The target was a C-type lysozyme inhibitor domain-containing protein from Sphingomonas piscis.

Target sequence: MKSSPWAIGLVALTMCLAGCDLYFSNLQIVNKADSRVVGLTISDGRKTWKLRDLDRGERVTFSGHLSGEGGPNISWTWRGRRFSEDGCYYTSGSPAKGTITIAGEKLRYRCQ

Starting nanobody, numbered sequentially along the chain: EVQLVESGGGLVQAGGSLRLSCVASGIDISNEDLAWYRQPPGNERDWVATIDGSEPFYADSVKGRFTVSRDNAKNTLYLQMNSLEPEDTATYYCWDVDSDIWGQGTLVTVSS

Folding the sequences together gives this model.
């Protein structure tokens, strides 16, 4: 390890990553429907994150702090129709983690 | 060559039952995500059910009436359709989600 200012930065970055992991939810969302999914959002009731559109078979990872307690609301449009379901359960001390599969009008959850 | 071949469609009266089969060749379906879709006459193709691992999930319009299952020894996906309604009239397609392979479909006609 070099005795330089960036070595101190590496230690600080490591601690931030460890602390951030304790509070951040991490959800992989996969489109396994037969066509493109658009308007993909995740919400904790206070904030809504817009995620990129997913072609068939594509995936996106949500990483962020979900406030409160419950299942985040996941909304999407498939074939011009809007759908919404709650995802993996979380608390302030137990963030949501897992994989969410879009099968058209429904989701499948594989939560940790 | 990978193929999915549906069978078991036909004419049935409302309230009746049918079992559809989707026999796969050239691919082992035991670890695949598999789905049933249907296309009613004059309408877009619509999702019916998906089996992801060992657990199936269903569109609301068929839940409680249809059952999807997999027989890995026969390399076959099934759709048991009970309490059929005229609105279930459609061509039913088997889809291997992971390989993006579709069958040619089997027609189900439900008469009132």
């Amino acid at each position: 390890m070099k005795s330089s200012p960036w070595a101190i930065g590496l230690v600080a970055l490591t601690m931030c990553l460890a602390g951030c992991d304790l509070y951040f939810s991490n959800l992989q969302i996969v489109n396994k429907a037969d066509s493109r999914v658009v308007g993909l959002t995740i919400s904790d009731g206070r904030k809504t994150w817009k995620l990129r559109d997913l072609d068939r078979g594509e995936r996106v990872t949500f990483s962020g702090h979900l406030s409160g307690e419950g299942g985040p609301n996941i909304s999407w449009t498939w074939r011009g129709r809007r759908f919404s379901e709650d995802g993996c359960y979380y608390t302030s001390g137990s963030p949501a983690k897992g994989t969410i599969t879009i099968a058209g009008e429904k989701l499948r959850y594989r939560c940790q | 060559e990978v193929q999915l071949v549906e069978s078991g469609g036909g004419l049935v009266q409302a309230g009746g039952s049918l079992r559809l089969s989707c026999v796969a060749s050239g691919i082992d379906i035991s670890n695949e995500d598999l789905a049933w879709y249907r296309q009613p006459p004059g309408n877009e193709r619509d999702w019916v059910a998906t089996i992801d691992g060992s657990e199936p999930f269903y569109a609301d319009s068929v839940k409680g009436r249809f059952t999807v299952s997999r027989d890995n020894a026969k390399n076959t996906l099934y759709l048991q359709m009970n309490s059929l309604e005229p609105e279930d009239t459609a061509t039913y397609y088997c889809w291997d989600v992971d390989s993006d392979i579709w069958g040619q479909g089997t027609l189900v006609t439900v008469s009132s």

All structures and outcomes were predicted by a model, not measured, and real binding may differ.

## Design 1: Gly53 and Phe57

Changing the binder's glycine 53 and phenylalanine 57 both to tryptophan left predicted affinity about the same. Trp53 rested against the target's Arg110, which glycine had only grazed. Trp57 kept the target's Ala103 and Arg108 but traded Lys106 for Thr101. The added bulk brought no net benefit, and the starting design remained the incumbent.

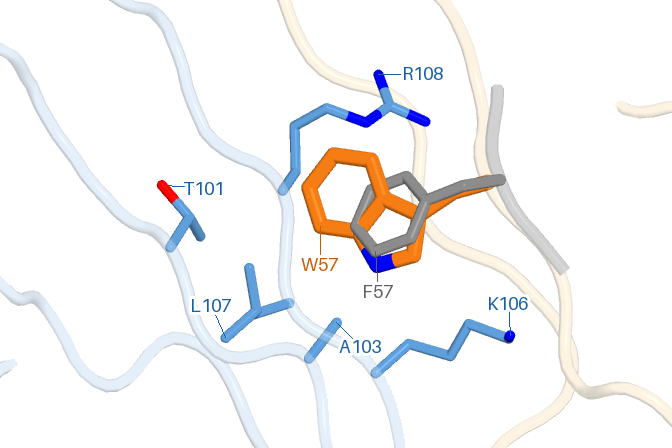
Phenylalanine 57 (gray) to tryptophan (orange), with target residues including Thr101, Ala103 and Arg108 in blue. These views use one predicted model apiece and draw its polar contacts as dashes; the discussion ignores those that don't recur across predictions.

## Design 2: Glu32 and Asp100

With glutamate 32 changed to lysine and aspartate 100 to asparagine, the design ranked higher and became the incumbent. Binder position 32 made no stable contact before or after. Asn100 still lay against the target's Arg56 but gave up the aspartate's salt bridge. The contacts did not explain the gain, and neither replacement could be credited alone.

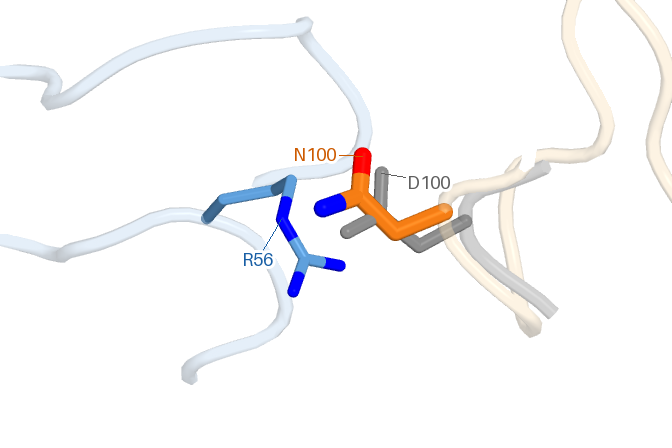
Aspartate 100 to asparagine, beside the target's Arg56.

## Design 3: Phe57

Changing phenylalanine 57 to glutamate was expected to reduce affinity greatly. Glutamate still touched the target's Lys106 and Arg108 but lost Ala103. Elsewhere, the binder's Asp52 lost its backbone hydrogen bond to target Arg110, and its Trp95 parted from target Lys32. Despite the nearby positive charges, this site apparently preferred a nonpolar side chain.

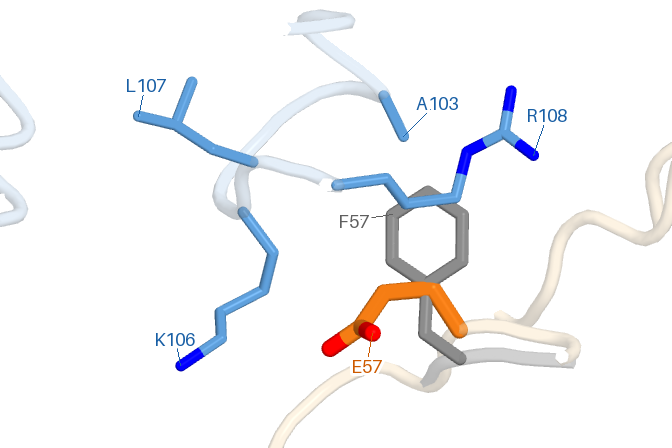
Phenylalanine 57 to glutamate, with the target's Ala103, Lys106 and Arg108.

## Design 4: Asp33 and Tyr58

The replacements aspartate 33 to glutamate and tyrosine 58 to methionine ranked far lower. Asp33 had formed a salt bridge with the target's Lys32, while Tyr58 had only brushed its Lys106. The new binder could not be placed reliably. A longer acid may have fitted the bridge poorly, but either replacement could have been responsible.

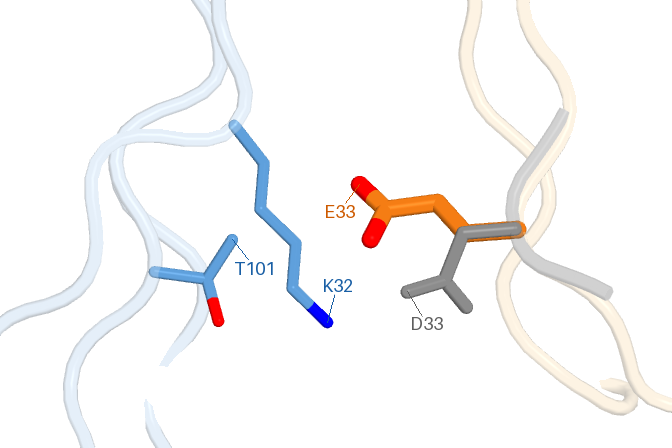
Aspartate 33 to glutamate, overlaid on the incumbent's pose near the target's Lys32 and Thr101.

## Design 5: Pro56

Predicted affinity decreased when proline 56 was changed to tyrosine. Proline had made a backbone hydrogen bond to the target's Arg108, whereas tyrosine found no lasting partner. The binder's Asp52 gained bonds to target Lys32 and Thr101, but its Asp60 lost a backbone hydrogen bond to target Glu105. Proline's rigidity may have helped position the loop.

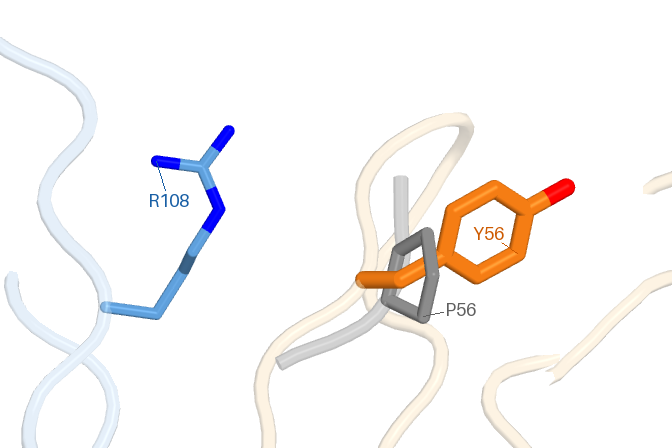
Proline 56 to tyrosine, near the target's Arg108.

## Design 6: Phe57

Changing phenylalanine 57 to leucine was expected to enhance affinity, and this design became the incumbent. Leucine lay against the target's Arg108 without the ring's contacts to Ala103 and Lys106, and the binder's Asp52 and Pro56 lost backbone hydrogen bonds. Such losses could not explain an improvement, though a smaller nonpolar group was perhaps easier to accommodate.

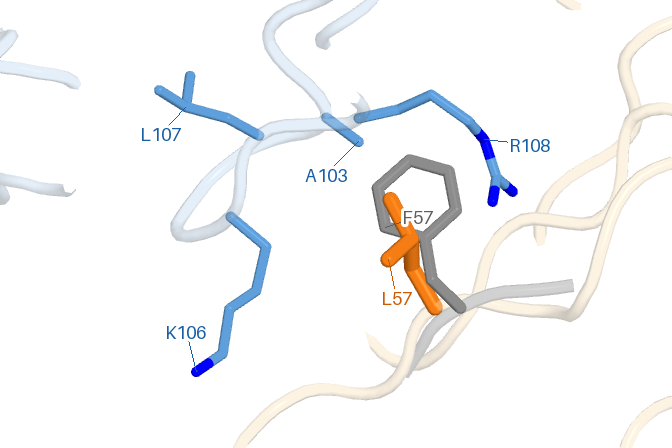
Phenylalanine 57 to leucine, with the target's Ala103, Lys106 and Arg108.

## Design 7: Asp52 and Asn100

Changing aspartate 52 to glutamate and asparagine 100 to leucine sharply decreased predicted affinity. Glu52 kept the salt bridges to the target's Arg108 and Arg110 and added bonds to its Lys32 and Thr101. Leu100, like asparagine, rested on target Arg56. The richer contacts did not account for the decline, which may have reflected lost polarity at position 100.

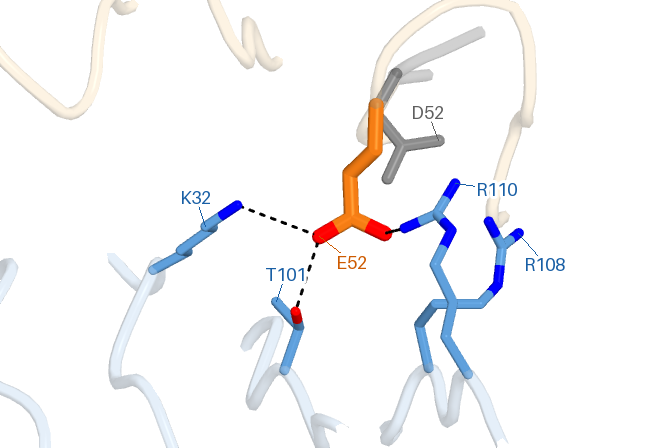
Aspartate 52 to glutamate, among the target's Lys32, Thr101, Arg108 and Arg110.

## Design 8: Trp95 and Asn100

A design changing tryptophan 95 to phenylalanine and asparagine 100 to glutamate ranked far lower. Trp95 had covered the target's Lys32, Ala33, Asp34 and Arg56, with Asn100 also against Arg56. No dependable binding arrangement emerged afterward. The smaller ring may have left this patch poorly covered, although its effect was not isolated.

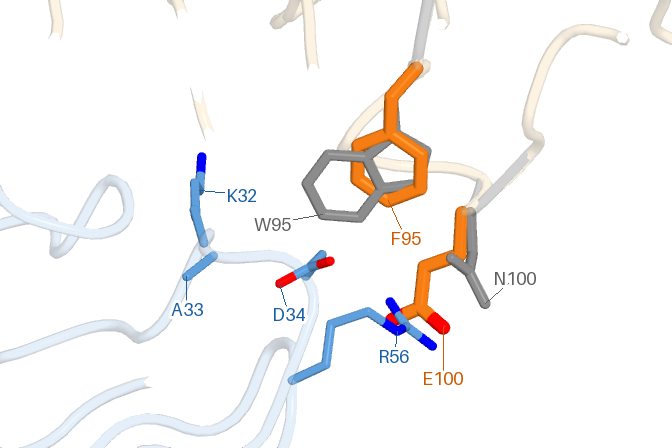
Tryptophan 95 to phenylalanine and asparagine 100 to glutamate, overlaid on the incumbent's pose by the target's Lys32, Ala33, Asp34 and Arg56.

## Design 9: Ser54 and Val97

Converting both serine 54 and valine 97 to tryptophan was expected to reduce affinity. Position 54 exchanged a hydrogen bond to the target's Arg110 for packing against Arg108 and Arg110. Trp97 reached beyond target Lys32 to Val30, Asn31, Arg56 and Gly57. However, the binder's Arg45 lost its salt bridge to target Asp34, suggesting that the bulk disturbed the fit elsewhere.

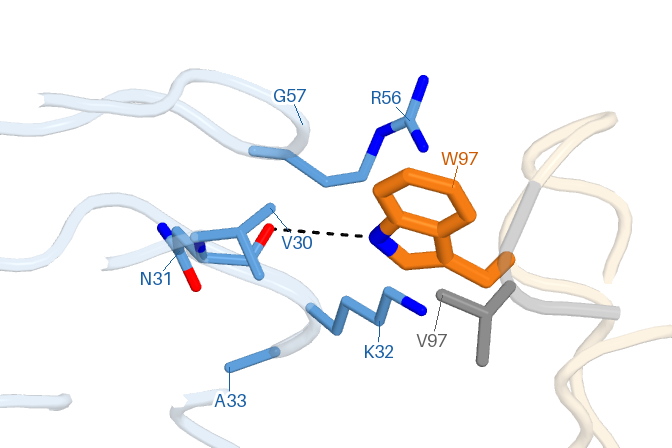
Valine 97 to tryptophan, with the target's Val30, Asn31, Lys32, Arg56 and Gly57.

## Design 10: Asp52 and Ser54

Changing aspartate 52 to threonine and serine 54 to methionine greatly decreased predicted affinity. Asp52 had formed salt bridges with the target's Arg108 and Arg110, and Ser54 had hydrogen-bonded to Arg110. The binder's placement became uncertain, plausibly because these arginines had lost polar partners.

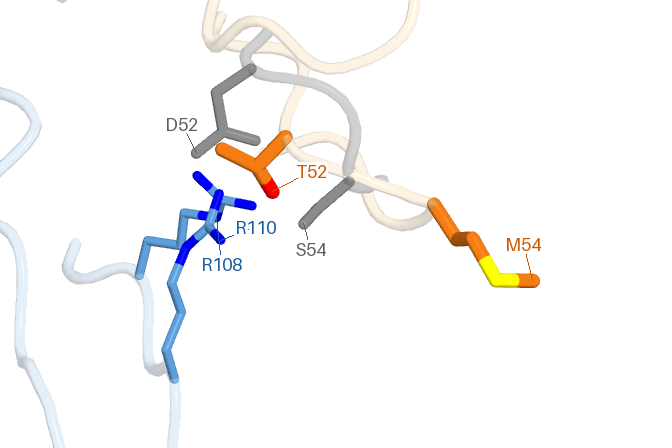
Aspartate 52 to threonine and serine 54 to methionine, near the target's Arg108 and Arg110.

## Design 11: Ala59

The replacement alanine 59 to arginine ranked about level with the incumbent and was not kept. Alanine had scarcely reached the target's Glu105, whereas arginine packed against it and formed a salt bridge. It also approached the target's Arg81, so repulsion may have offset the attraction.

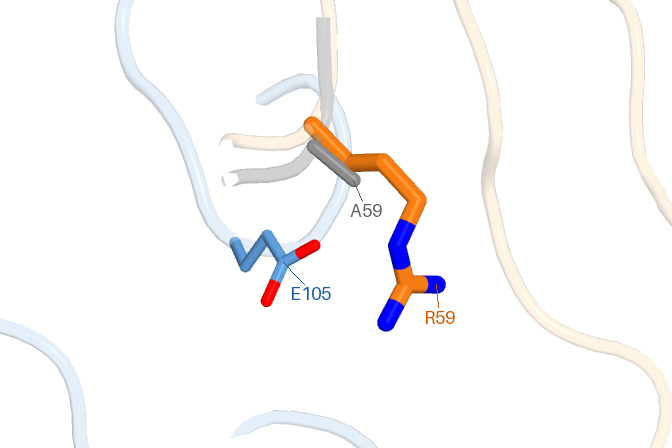
Alanine 59 to arginine, beside the target's Glu105.

## Design 12: Ser54 and Asn100

With serine 54 changed to aspartate and asparagine 100 to glutamine, the design ranked much lower. Gln100 added a hydrogen bond to the target's Arg56, but Asp54 lost serine's bond to target Arg110. The salt bridge to target Arg108 passed from the binder's Asp52 to its Glu55. Crowding another acid into this loop may have been unfavorable.

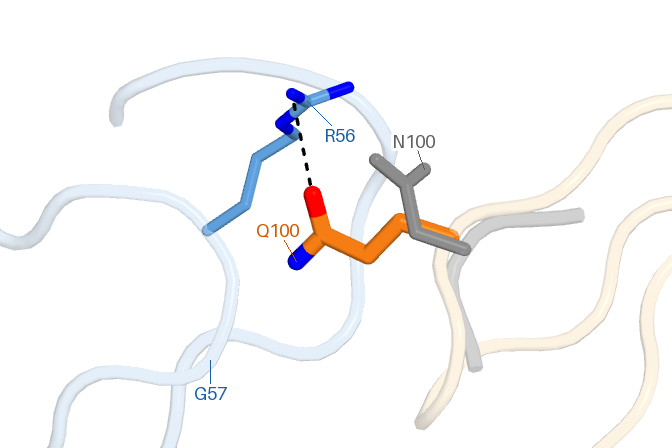
Asparagine 100 to glutamine, with the target's Arg56 and Gly57.

## Design 13: Ser54 and Val97

Changing serine 54 to asparagine and valine 97 to isoleucine made little difference to predicted affinity, and the incumbent stayed. Isoleucine preserved valine's contact with the target's Lys32. Asn54 lost the hydrogen bond to target Arg110, suggesting that this bond was dispensable.

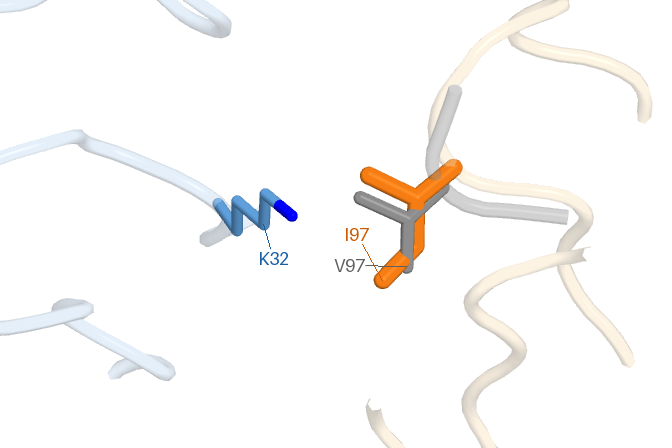
Valine 97 to isoleucine, beside the target's Lys32.

## Design 14: Val97 and Asn100

Together, valine 97 to leucine and asparagine 100 to phenylalanine were expected to reduce affinity substantially. The new side chains kept their predecessors' respective contacts with the target's Lys32 and Arg56, but the binder's Arg45 lost its salt bridge to target Asp34. The larger groups may have shifted the binder.

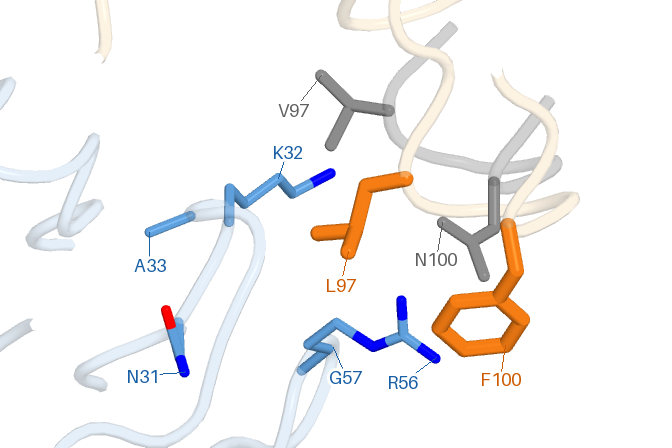
Valine 97 to leucine and asparagine 100 to phenylalanine, near the target's Lys32 and Arg56.

## Design 15: Thr50 and Glu55

When threonine 50 was changed to serine and glutamate 55 to aspartate, predicted affinity increased, giving a new incumbent. Position 50 still only skimmed the target's Ala103 and Arg108. Asp55 kept the backbone hydrogen bond to target Arg108 and added salt bridges to it and Arg110, while the binder's Asp52 gave up its Arg108 bridge. The shorter acid plausibly suited the arginines better, though Ser50 may have contributed.

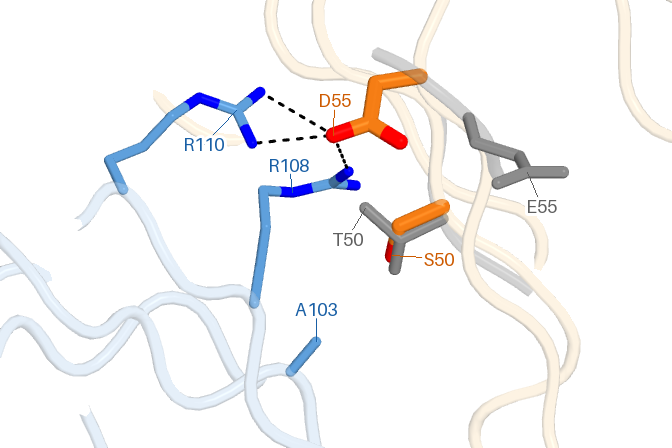
Glutamate 55 to aspartate and threonine 50 to serine, with the target's Ala103, Arg108 and Arg110.

## Design 16: Asp52

On its own, aspartate 52 to glutamate left the ranking essentially unchanged and was not retained. Glutamate kept the salt bridge to the target's Arg110 and added bridges to its Arg108 and Lys32, but the binder's Asp98 lost its own bridge to that lysine. This neutral result pointed toward Leu100 as the liability in design 7, although the backgrounds differed.

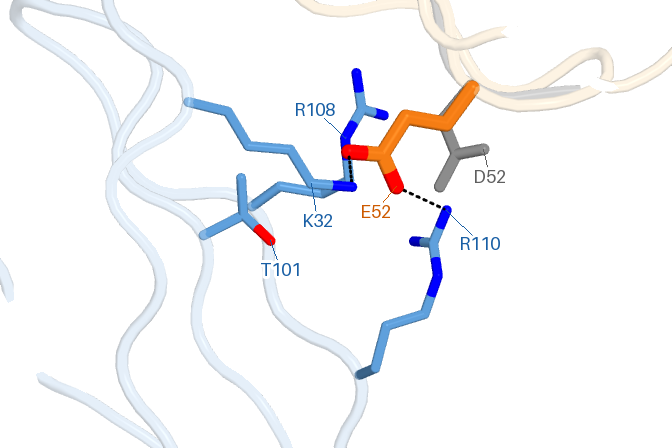
Aspartate 52 to glutamate, with the target's Lys32, Thr101, Arg108 and Arg110.

## Design 17: Ile51 and Leu57

Changing isoleucine 51 to arginine and leucine 57 back to phenylalanine ranked far lower. Arg51 lost isoleucine's faint contact with the target's Arg108. Phe57 kept target Arg108 and exchanged Lys106 for Ala103 and Leu107. Although the binder's Asp52 gained contacts, its Glu44, Arg45 and Asp60 lost bonds to target Arg79, Asp34 and Glu105, respectively, suggesting a wider disturbance.

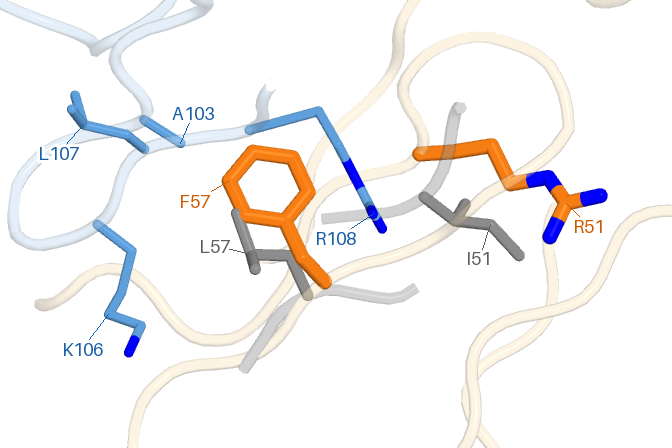
Leucine 57 to phenylalanine and isoleucine 51 to arginine, near the target's Ala103, Lys106, Leu107 and Arg108.

## What the predictions favored

Design 15 was the best overall and ranked far higher than the start, carrying Lys32, Ser50, Asp55, Leu57 and Asn100 as its replacements.

Final sequence: EVQLVESGGGLVQAGGSLRLSCVASGIDISNKDLAWYRQPPGNERDWVASIDGSDPLYADSVKGRFTVSRDNAKNTLYLQMNSLEPEDTATYYCWDVDSNIWGQGTLVTVSS

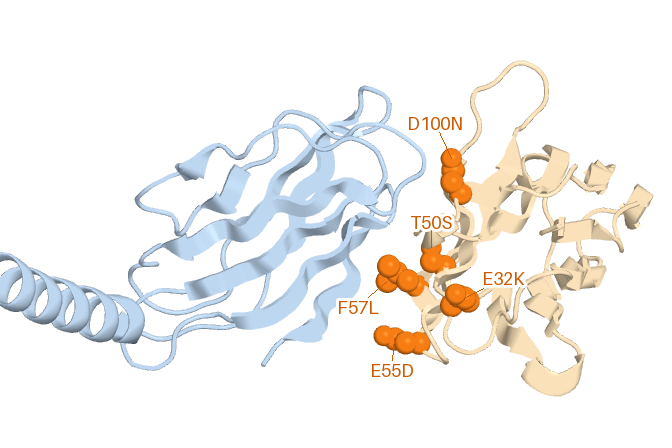
The final complex, with the target pale blue, the binder pale orange and the replaced side chains as orange spheres.

The predictions favored a binder that met the target's basic residues with well-placed acids: Asp52 and Asp55 at the target's Arg108 and Arg110, Asp33 and Asp98 at its Lys32, Asp60 at its Lys106, and Glu44 at its Arg79. The target's Asp34 paired with the binder's Arg45, and designs that lost this bridge ranked lower.

Aromatic binder residues supplied much of the packing, with Tyr37, Trp95 and Trp102 around target Asp34, and Trp47 across target Trp78, Ala103, Glu105 and Lys106. The predictions also favored leucine over phenylalanine or glutamate at binder position 57, and proline over tyrosine at 56. Paired replacements suggested, less firmly, valine or isoleucine at 97 and the small, polar asparagine at 100.

The changes to avoid, again judged mostly from pairs, were removing the acid at 52, lengthening the one at 33, shrinking Trp95, putting charge at 51, 54 or 57, and placing bulky hydrophobic groups at 100. Extra contacts alone were a poor guide to predicted affinity, since gains at one position often came with losses at another.